User: This site poses a mixed problem. Greasy leucine, methionine and valine side chains lie beside a loop rich in glycine and alanine, with acidic and basic groups close by. A binder has to cover the grease without leaving polar groups or charges badly matched. The target is a MoaD/ThiS family protein from Pelotomaculum, and the binder is a nanobody.

Target sequence: MIVLELYPPLEFKNGERKKCLAGRPEGVSAANLLEEVLQEINSSSGLACRPEDMLLVVDGRAAGGDFKVMDGQTVKIMLMAMGG
Starting nanobody sequence: QVKLEESGGGLVQAGGSLRLSCAASGRLSSSYQVGWFRQTPGKERELVAAIRWSRGSTHYADSVKGRFTISRDNAKSTVYLQMNSLKPEDTAVYYCAAIDWDSSASYWGPGTQVTVSS

Here is the predicted structure of the unmutated complex.
Amino acid sequence: MIVLELYPPLEFKNGERKKCLAGRPEGVSAANLLEEVLQEINSSSGLACRPEDMLLVVDGRAAGGDFKVMDGQTVKIMLMAMGG
Amino acid sequence: QVKLEESGGGLVQAGGSLRLSCAASGRLSSSYQVGWFRQTPGKERELVAAIRWSRGSTHYADSVKGRFTISRDNAKSTVYLQMNSLKPEDTAVYYCAAIDWDSSASYWGPGTQVTVSS
Repeated sequence: MIVLELYPPLEFKNGERKKCLAGRPEGVSAANLLEEVLQEINSSSGLACRPEDMLLVVDGRAAGGDFKVMDGQTVKIMLMAMGG
Repeated sequence: QVKLEESGGGLVQAGGSLRLSCAASGRLSSSYQVGWFRQTPGKERELVAAIRWSRGSTHYADSVKGRFTISRDNAKSTVYLQMNSLKPEDTAVYYCAAIDWDSSASYWGPGTQVTVSS
């Protein structure tokens, strides 16, 4: 099980900010995982969030796109915004 | 091939201010994100603030919003963290990290201690 946590203003289409995904026995890249998440967020919110607008932290470590996310990890997803 | 070095830590009274600097020895490309993390003994590192190198967009942890400001100086390859209204709970080792999304390369500084006394 992989835990996803979105930070405001991001939400899944049901309005929740936490979701548990079925485990990936071989792991999943941060880039592929983020693509899945953005498809849902963008389709339900009207936002046009891009991968380069996001910061991912996996279990306290900043993750680049090739970071392999494994079962039991928590992925925090945050939008980088211009101030004000 | 990026080296990061933090400076500006120290001992400060509650309510005081400190400014941390993170100097990068190599060039940071447009895909880099630079962040400040902090860690207390026995706990995971937590993100404090981050800035996208190219556009200057930012993110702040809720616990520091309104008190801390992250900024960058592209010409000096340096990221700053201005810490105001410091609290004893801000006591930690502060680490600078640079992450290249495209290559997944990550670089961390050795850390600088910030101690806030009441």

Expert: Everything we discuss here, structures and binding effects alike, is computed by models, not measured at the bench. Residues are numbered sequentially along each chain, not by an antibody scheme. The starting nanobody is the first incumbent.

User: Round one is S57T. Binder S57, in CDR2, lies against target M80, A81 and M82. When you have a moment, how does the variant compare with the incumbent in affinity for the target?

Expert: It is predicted to match the incumbent closely, so S57 stays. T57 meets the same three residues. The extra methyl group probably adds little because it reaches nothing new.

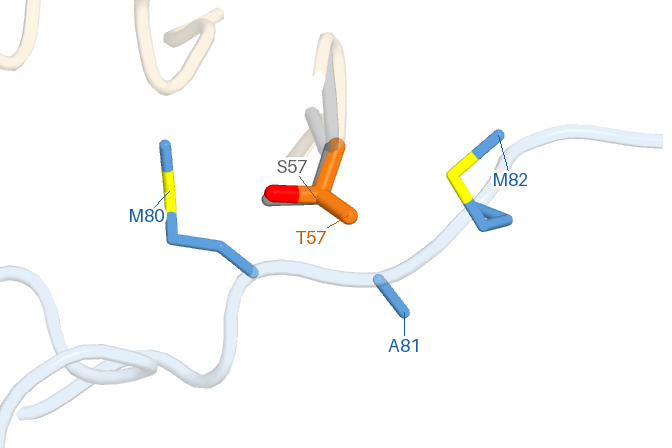
S57T in close-up, with the old side chain gray, the new one orange and target residues M80, A81 and M82 blue. These views use one predicted model apiece and draw its polar contacts as dashes; the text goes by what most predictions agree on, which may be fewer bonds.

User: Next, W101R in CDR3. W101 covers target A30, A31, L34, A63, G64 and G65, and its backbone hydrogen-bonds with the backbone of G65. If W101R were adopted, would it be worth keeping for binding?

Expert: No, binding is predicted to decline, and W101 stays. The model cannot place R101 with confidence. A likely reason is that a charged side chain suits this mostly nonpolar surface less well than a broad aromatic one.

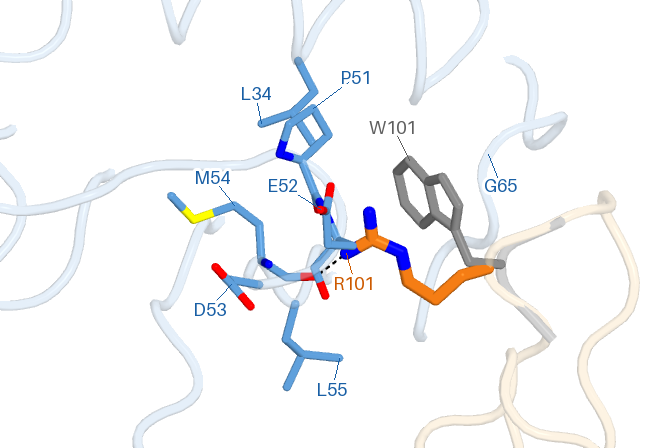
W101R in close-up, with target residues L34, P51, E52, D53, M54, L55 and G65.

User: Round three is H59W, in CDR2, where H59 rests on target M78. Is binding preserved, improved or reduced?

Expert: Improved, according to the prediction, so W59 joins the incumbent. It now lies against Y7, M78 and M80. The larger aromatic surface probably covers more of this greasy patch.

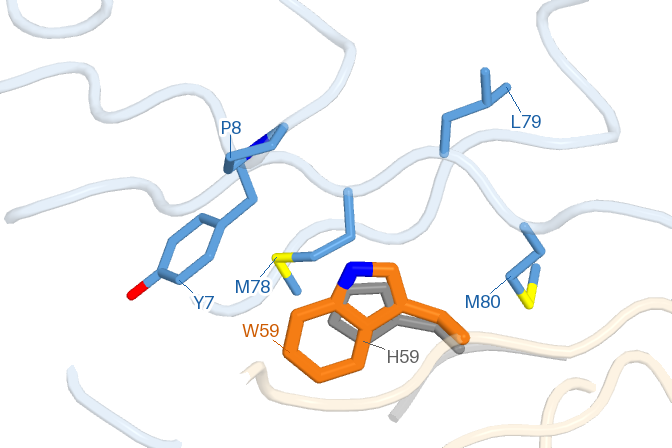
H59W in close-up, with target residues Y7, P8, M78, L79 and M80.

User: Now three substitutions together: A50P, R55K and D100E. In CDR2, A50 lightly meets target L55 and M80, while R55 sits near the like-charged R50 and forms a salt bridge with D53. In CDR3, D100 only grazes G64. Does the set make the binder stickier?

Expert: No, it is predicted to be far less sticky, and the incumbent is unchanged. None of the three new side chains is placed with confidence. Proline's rigidity may disturb CDR2, but the round cannot separate the three effects.

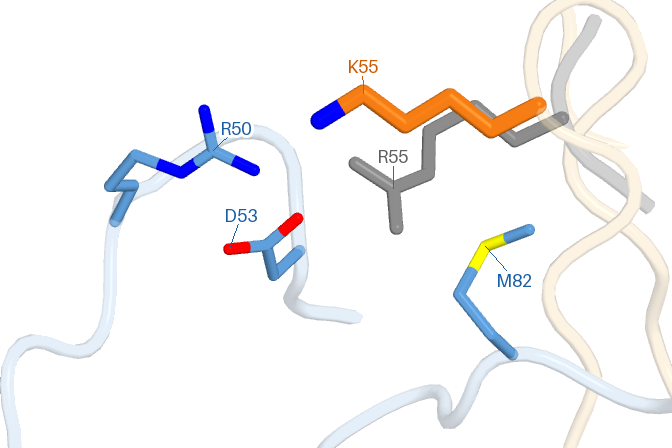
R55K in close-up, with target residues R50, D53 and M82.

User: Back to position 101, with W101F. In this incumbent W101 covers target A30, A31, L34, L56, A63, G64 and G65, and keeps its backbone bond with G65. How does phenylalanine compare in affinity?

Expert: It is predicted to fall short of the incumbent, so W101 remains. F101 keeps the backbone bond but touches only G64 and G65. It is aromatic too, yet probably too small to cover the rest.

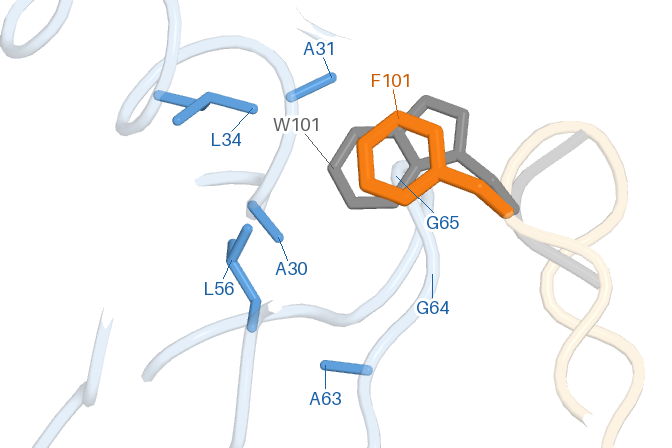
W101F in close-up, with target residues A30, A31, L34, L56, A63, G64 and G65.

User: Round six combines Q33K, W59H and S104N. Q33, in CDR1, hydrogen-bonds to the backbone of target M54 and touches L55 and M80. W59 covers Y7, M78 and M80. S104, in CDR3, touches G64 and D66 and hydrogen-bonds to the backbones of G65 and D66. Would the set be worth keeping?

Expert: No, binding is predicted to decline, and all three are dropped. K33 keeps the M54 bond but loses L55. H59 keeps M78 and bonds to the backbone of L79. N104 bonds to the backbone of G64 and touches G64, D66 and F67. The smaller aromatic at 59 may contribute, though nothing isolates it here.

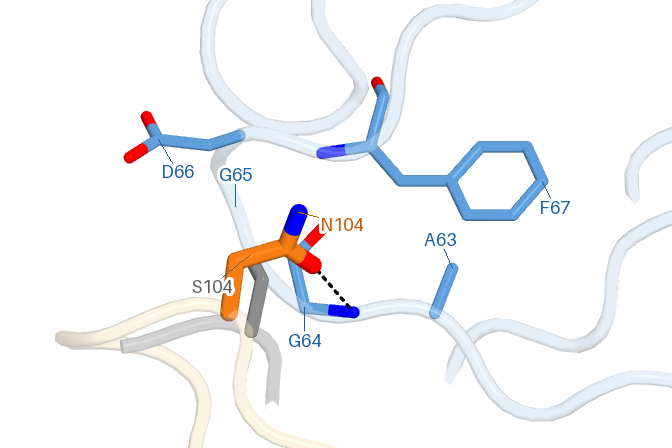
S104N in close-up, with target residues A63, G64, G65, D66 and F67.

User: Then D102G, in CDR3. D102 makes only slight contact with target D66. Is binding preserved, improved or reduced?

Expert: Reduced, by the model's estimate, so D102 stays. G102 still just reaches D66. Nearby, S103 gains backbone bonds with G65 and D66, while W101 loses A30 and A63. Glycine may loosen the loop, but these mixed contacts do not settle the cause.

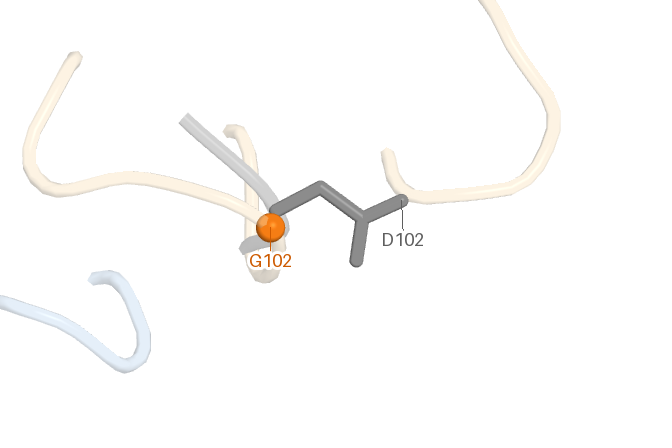
D102G in close-up, where no target residue is close enough to be drawn.

User: Round eight brings Q33K, R55K and S57D together. Q33 bonds to the backbone of target M54 and touches L55 and M80. R55 has its salt bridge with D53, near R50. S57 lies against M80, A81 and M82. Does this trio make the binder stickier?

Expert: Yes, stickier by prediction, and all three enter the incumbent. K33 bonds to the backbones of both E52 and M54 and still touches L55 and M80. K55 only brushes D53 and M82, while D57 keeps all three of its neighbors. K33's added bond may help, but the trio cannot be divided into separate credits.

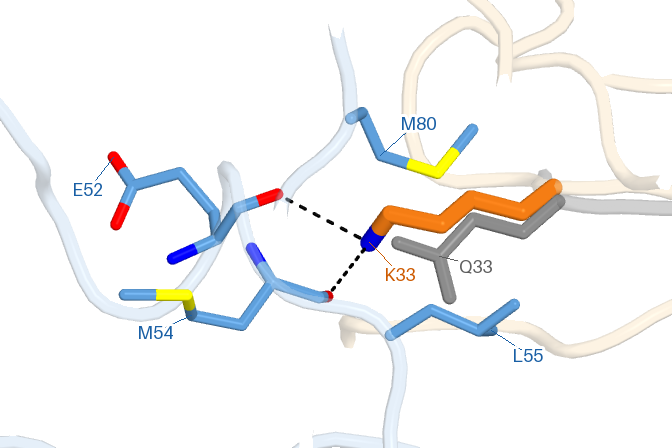
Q33K in close-up, with target residues E52, M54, L55 and M80.

User: Position 101 again, now W101L. Here the tryptophan touches target A31, L34, P51, E52, G64 and G65, and has its backbone bond with G65. How does leucine compare with the incumbent in affinity?

Expert: It is expected to fall short, and W101 stays. L101 retains the backbone bond but none of the side-chain contacts. Leucine is greasy, so the likely shortfall is its size and lack of a flat aromatic ring.

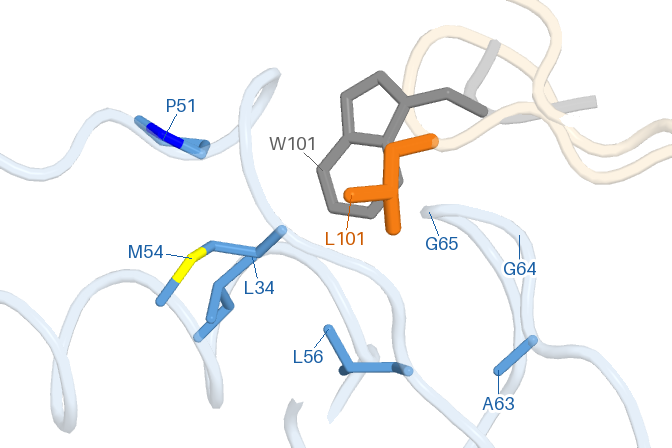
W101L in close-up, with target residues L34, P51, M54, L56, A63, G64 and G65.

User: Next is T58I, in CDR2. T58 pairs with target A81 through a backbone-to-backbone hydrogen bond. Would isoleucine be worth keeping?

Expert: Yes, binding is predicted to improve, and I58 joins the incumbent. The backbone bond remains, and the side chain now also touches G84. The larger nonpolar side chain probably supplies that extra contact.

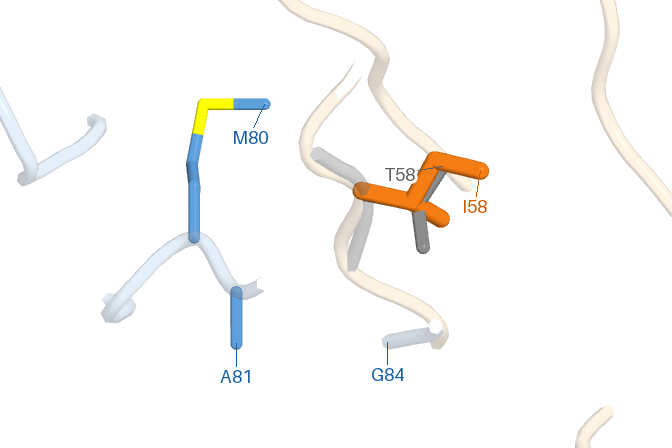
T58I in close-up, with target residues M80, A81 and G84.

User: Round eleven is K33S, D57R and S103K. K33 bonds to the backbones of target E52 and M54 and touches L55 and M80. D57 meets M80, A81 and M82, near the like-charged D53. S103, in CDR3, makes backbone bonds with G65 and D66. Is binding preserved, improved or reduced?

Expert: Sharply reduced, the model predicts, so none is kept. S33 only skims L55 and M80. R57 gains a salt bridge with D53 and a bond to the backbone of M80, but lies near R50. K103 has light contact in place of the backbone bonds. Those lost bonds may matter more than the new salt bridge, though the three effects stay tangled.

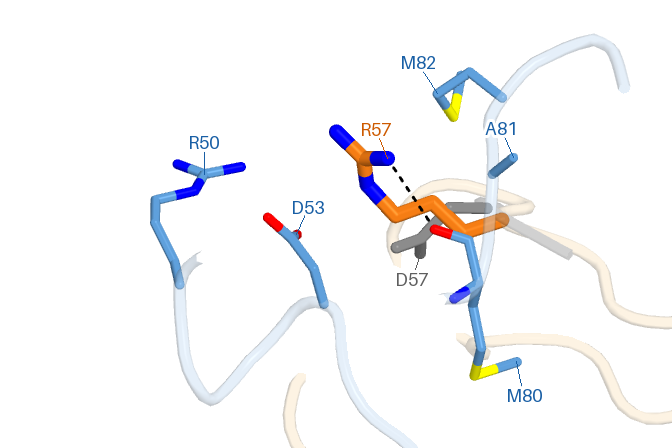
D57R in close-up, with target residues R50, D53, M80, A81 and M82.

User: Now S106I, late in CDR3, where S106 just reaches target A62. Does it make the binder stickier?

Expert: Yes, it is predicted to be stickier, and I106 is carried forward. It now sits firmly against A62. Swapping a small polar side chain for a larger greasy one probably suits this alanine better.

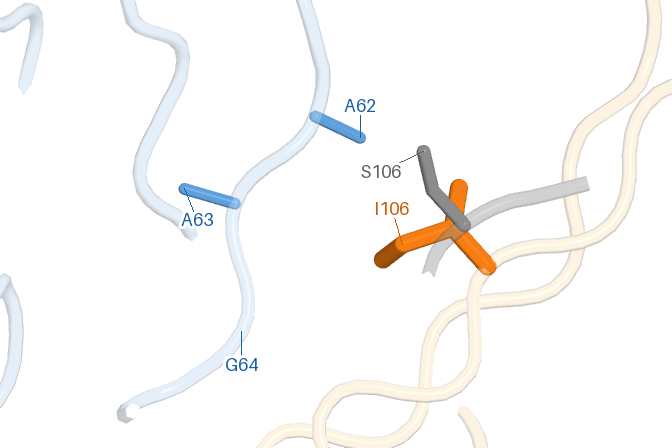
S106I in close-up, with target residues A62, A63 and G64.

User: Back to position 58, with I58A. I58 has the backbone bond with target A81 and touches G84. How does alanine compare in affinity?

Expert: It is predicted to fall short of the incumbent, so I58 stays. A58 keeps the backbone bond but loses G84, probably because its side chain is too short.

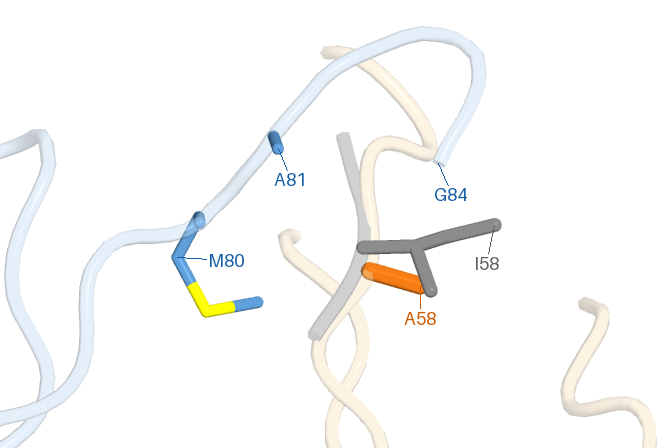
I58A in close-up, with target residues M80, A81 and G84.

User: Then I51V, also in CDR2. I51 has only marginal contact with target M80. Would this be worth adopting?

Expert: Not especially; binding is predicted to barely change, and I51 remains. V51 has the same marginal contact. The two side chains are similar, and the position probably contributes little directly.

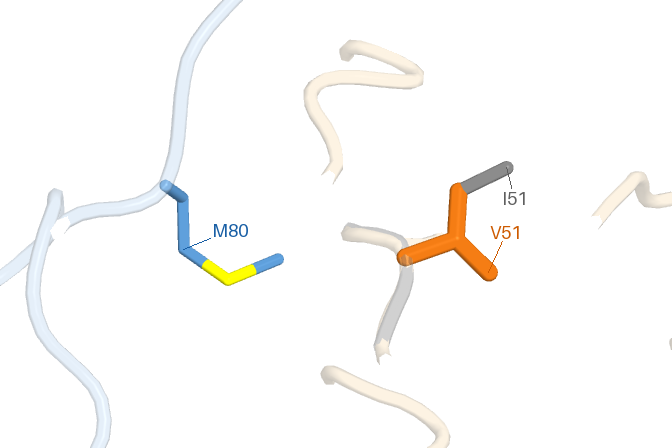
I51V in close-up, with target residue M80.

User: And I58L, with the same starting contacts at target A81 and G84. Is binding preserved, improved or reduced?

Expert: Preserved, on the model's estimate, though I58 is retained. L58 keeps both the backbone bond and the G84 contact. Leucine is about as large and greasy as isoleucine, which probably explains the match.

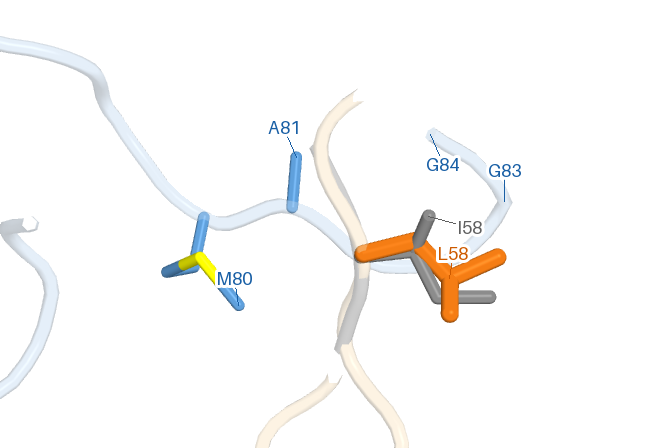
I58L in close-up, with target residues M80, A81, G83 and G84.

User: Round sixteen is W101V. W101 covers target A30, A31, L34, L56, A63, G64 and G65, plus its backbone bond with G65. Does valine make the binder stickier?

Expert: No, it is predicted to be far less sticky, and W101 stays. The model gives no trustworthy placement for V101. Valine is nonpolar but probably much too small to cover this surface.

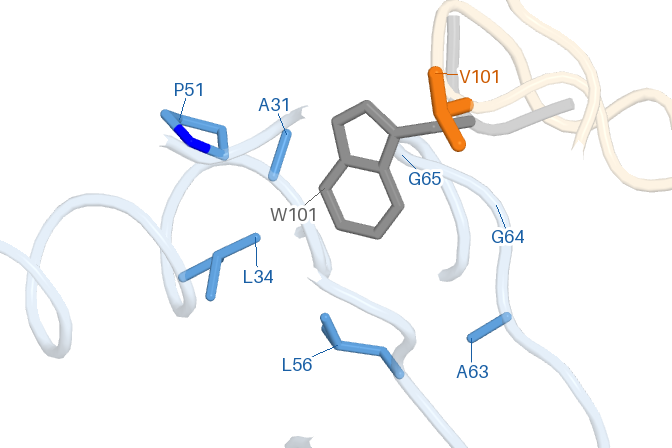
W101V in close-up, with target residues A31, L34, P51, L56, A63, G64 and G65.

User: Last, W101M, replacing the same tryptophan with the same contacts. How does it compare with the incumbent in affinity?

Expert: It is predicted to fall far short, so W101 is kept. M101 touches only G64 and G65, with the backbone bond intact. S104 also loses its contact with G64 and its bond to the backbone of G65. Methionine is long and greasy but lacks the broad aromatic surface, which is probably part of the problem.

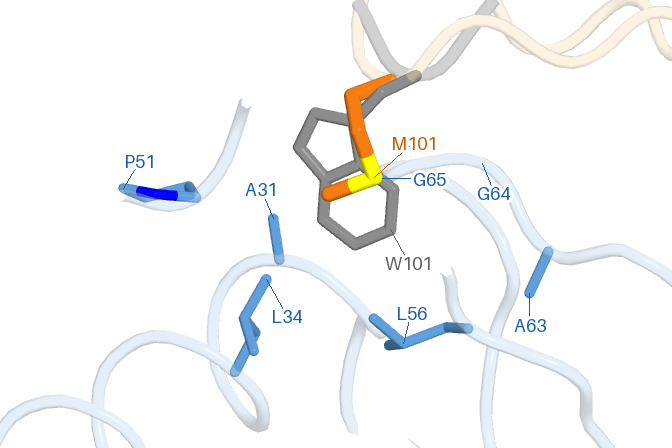
W101M in close-up, with target residues A31, L34, P51, L56, A63, G64 and G65.

User: Which design is the overall best, and what does this target want from a binder?

Expert: The best is the incumbent after S106I. It carries Q33K, R55K, S57D, T58I, H59W and S106I, and is predicted to bind far better than the starting nanobody.

Final nanobody sequence: QVKLEESGGGLVQAGGSLRLSCAASGRLSSSYKVGWFRQTPGKERELVAAIRWSKGDIWYADSVKGRFTISRDNAKSTVYLQMNSLKPEDTAVYYCAAIDWDSSAIYWGPGTQVTVSS

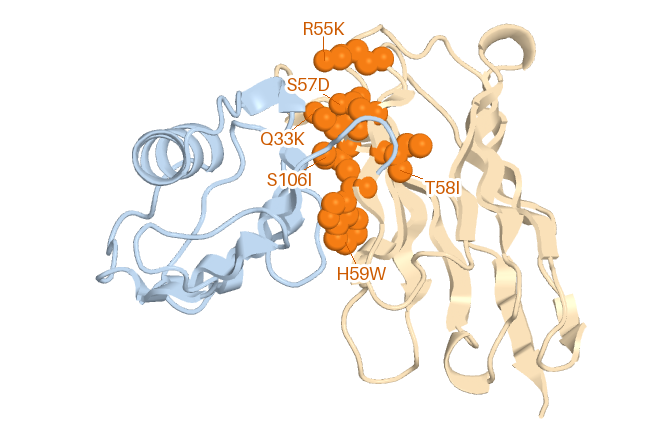
The whole final complex, with the target pale blue, the binder pale orange and the side chains that differ from the start shown as orange spheres.

The clearest lesson is at binder position 101. The predictions favor tryptophan, which spans the helix residues A30, A31 and L34 and the loop at A63 to G65. Arginine, phenylalanine, leucine, valine and methionine all do worse, so neither greasiness nor a smaller aromatic ring is enough, and a backbone bond with G65 does not rescue them.

At 59, they favor a large aromatic against Y7 and M78. At 58, they favor a mid-sized greasy side chain that reaches G84: isoleucine and leucine are equivalent, while alanine is too small. At 106, isoleucine against A62 is favored over serine.

The charged positions are less certain. K33, K55 and D57 improve the prediction as a trio, so their separate worth is unknown. K33 can bond to the backbones of E52 and M54, but it also appears in a losing set. S104 bonds to the backbones of G65 and D66, a pattern worth preserving although its only replacement came in a mixed set.

What to avoid is a small or charged side chain at 101, alanine at 58 and glycine at 102. Be cautious, too, with combinations like proline at 50 alongside changes at 55 and 100, or the joint changes at 33, 57 and 103, where the predicted losses are large but the culprit is unresolved.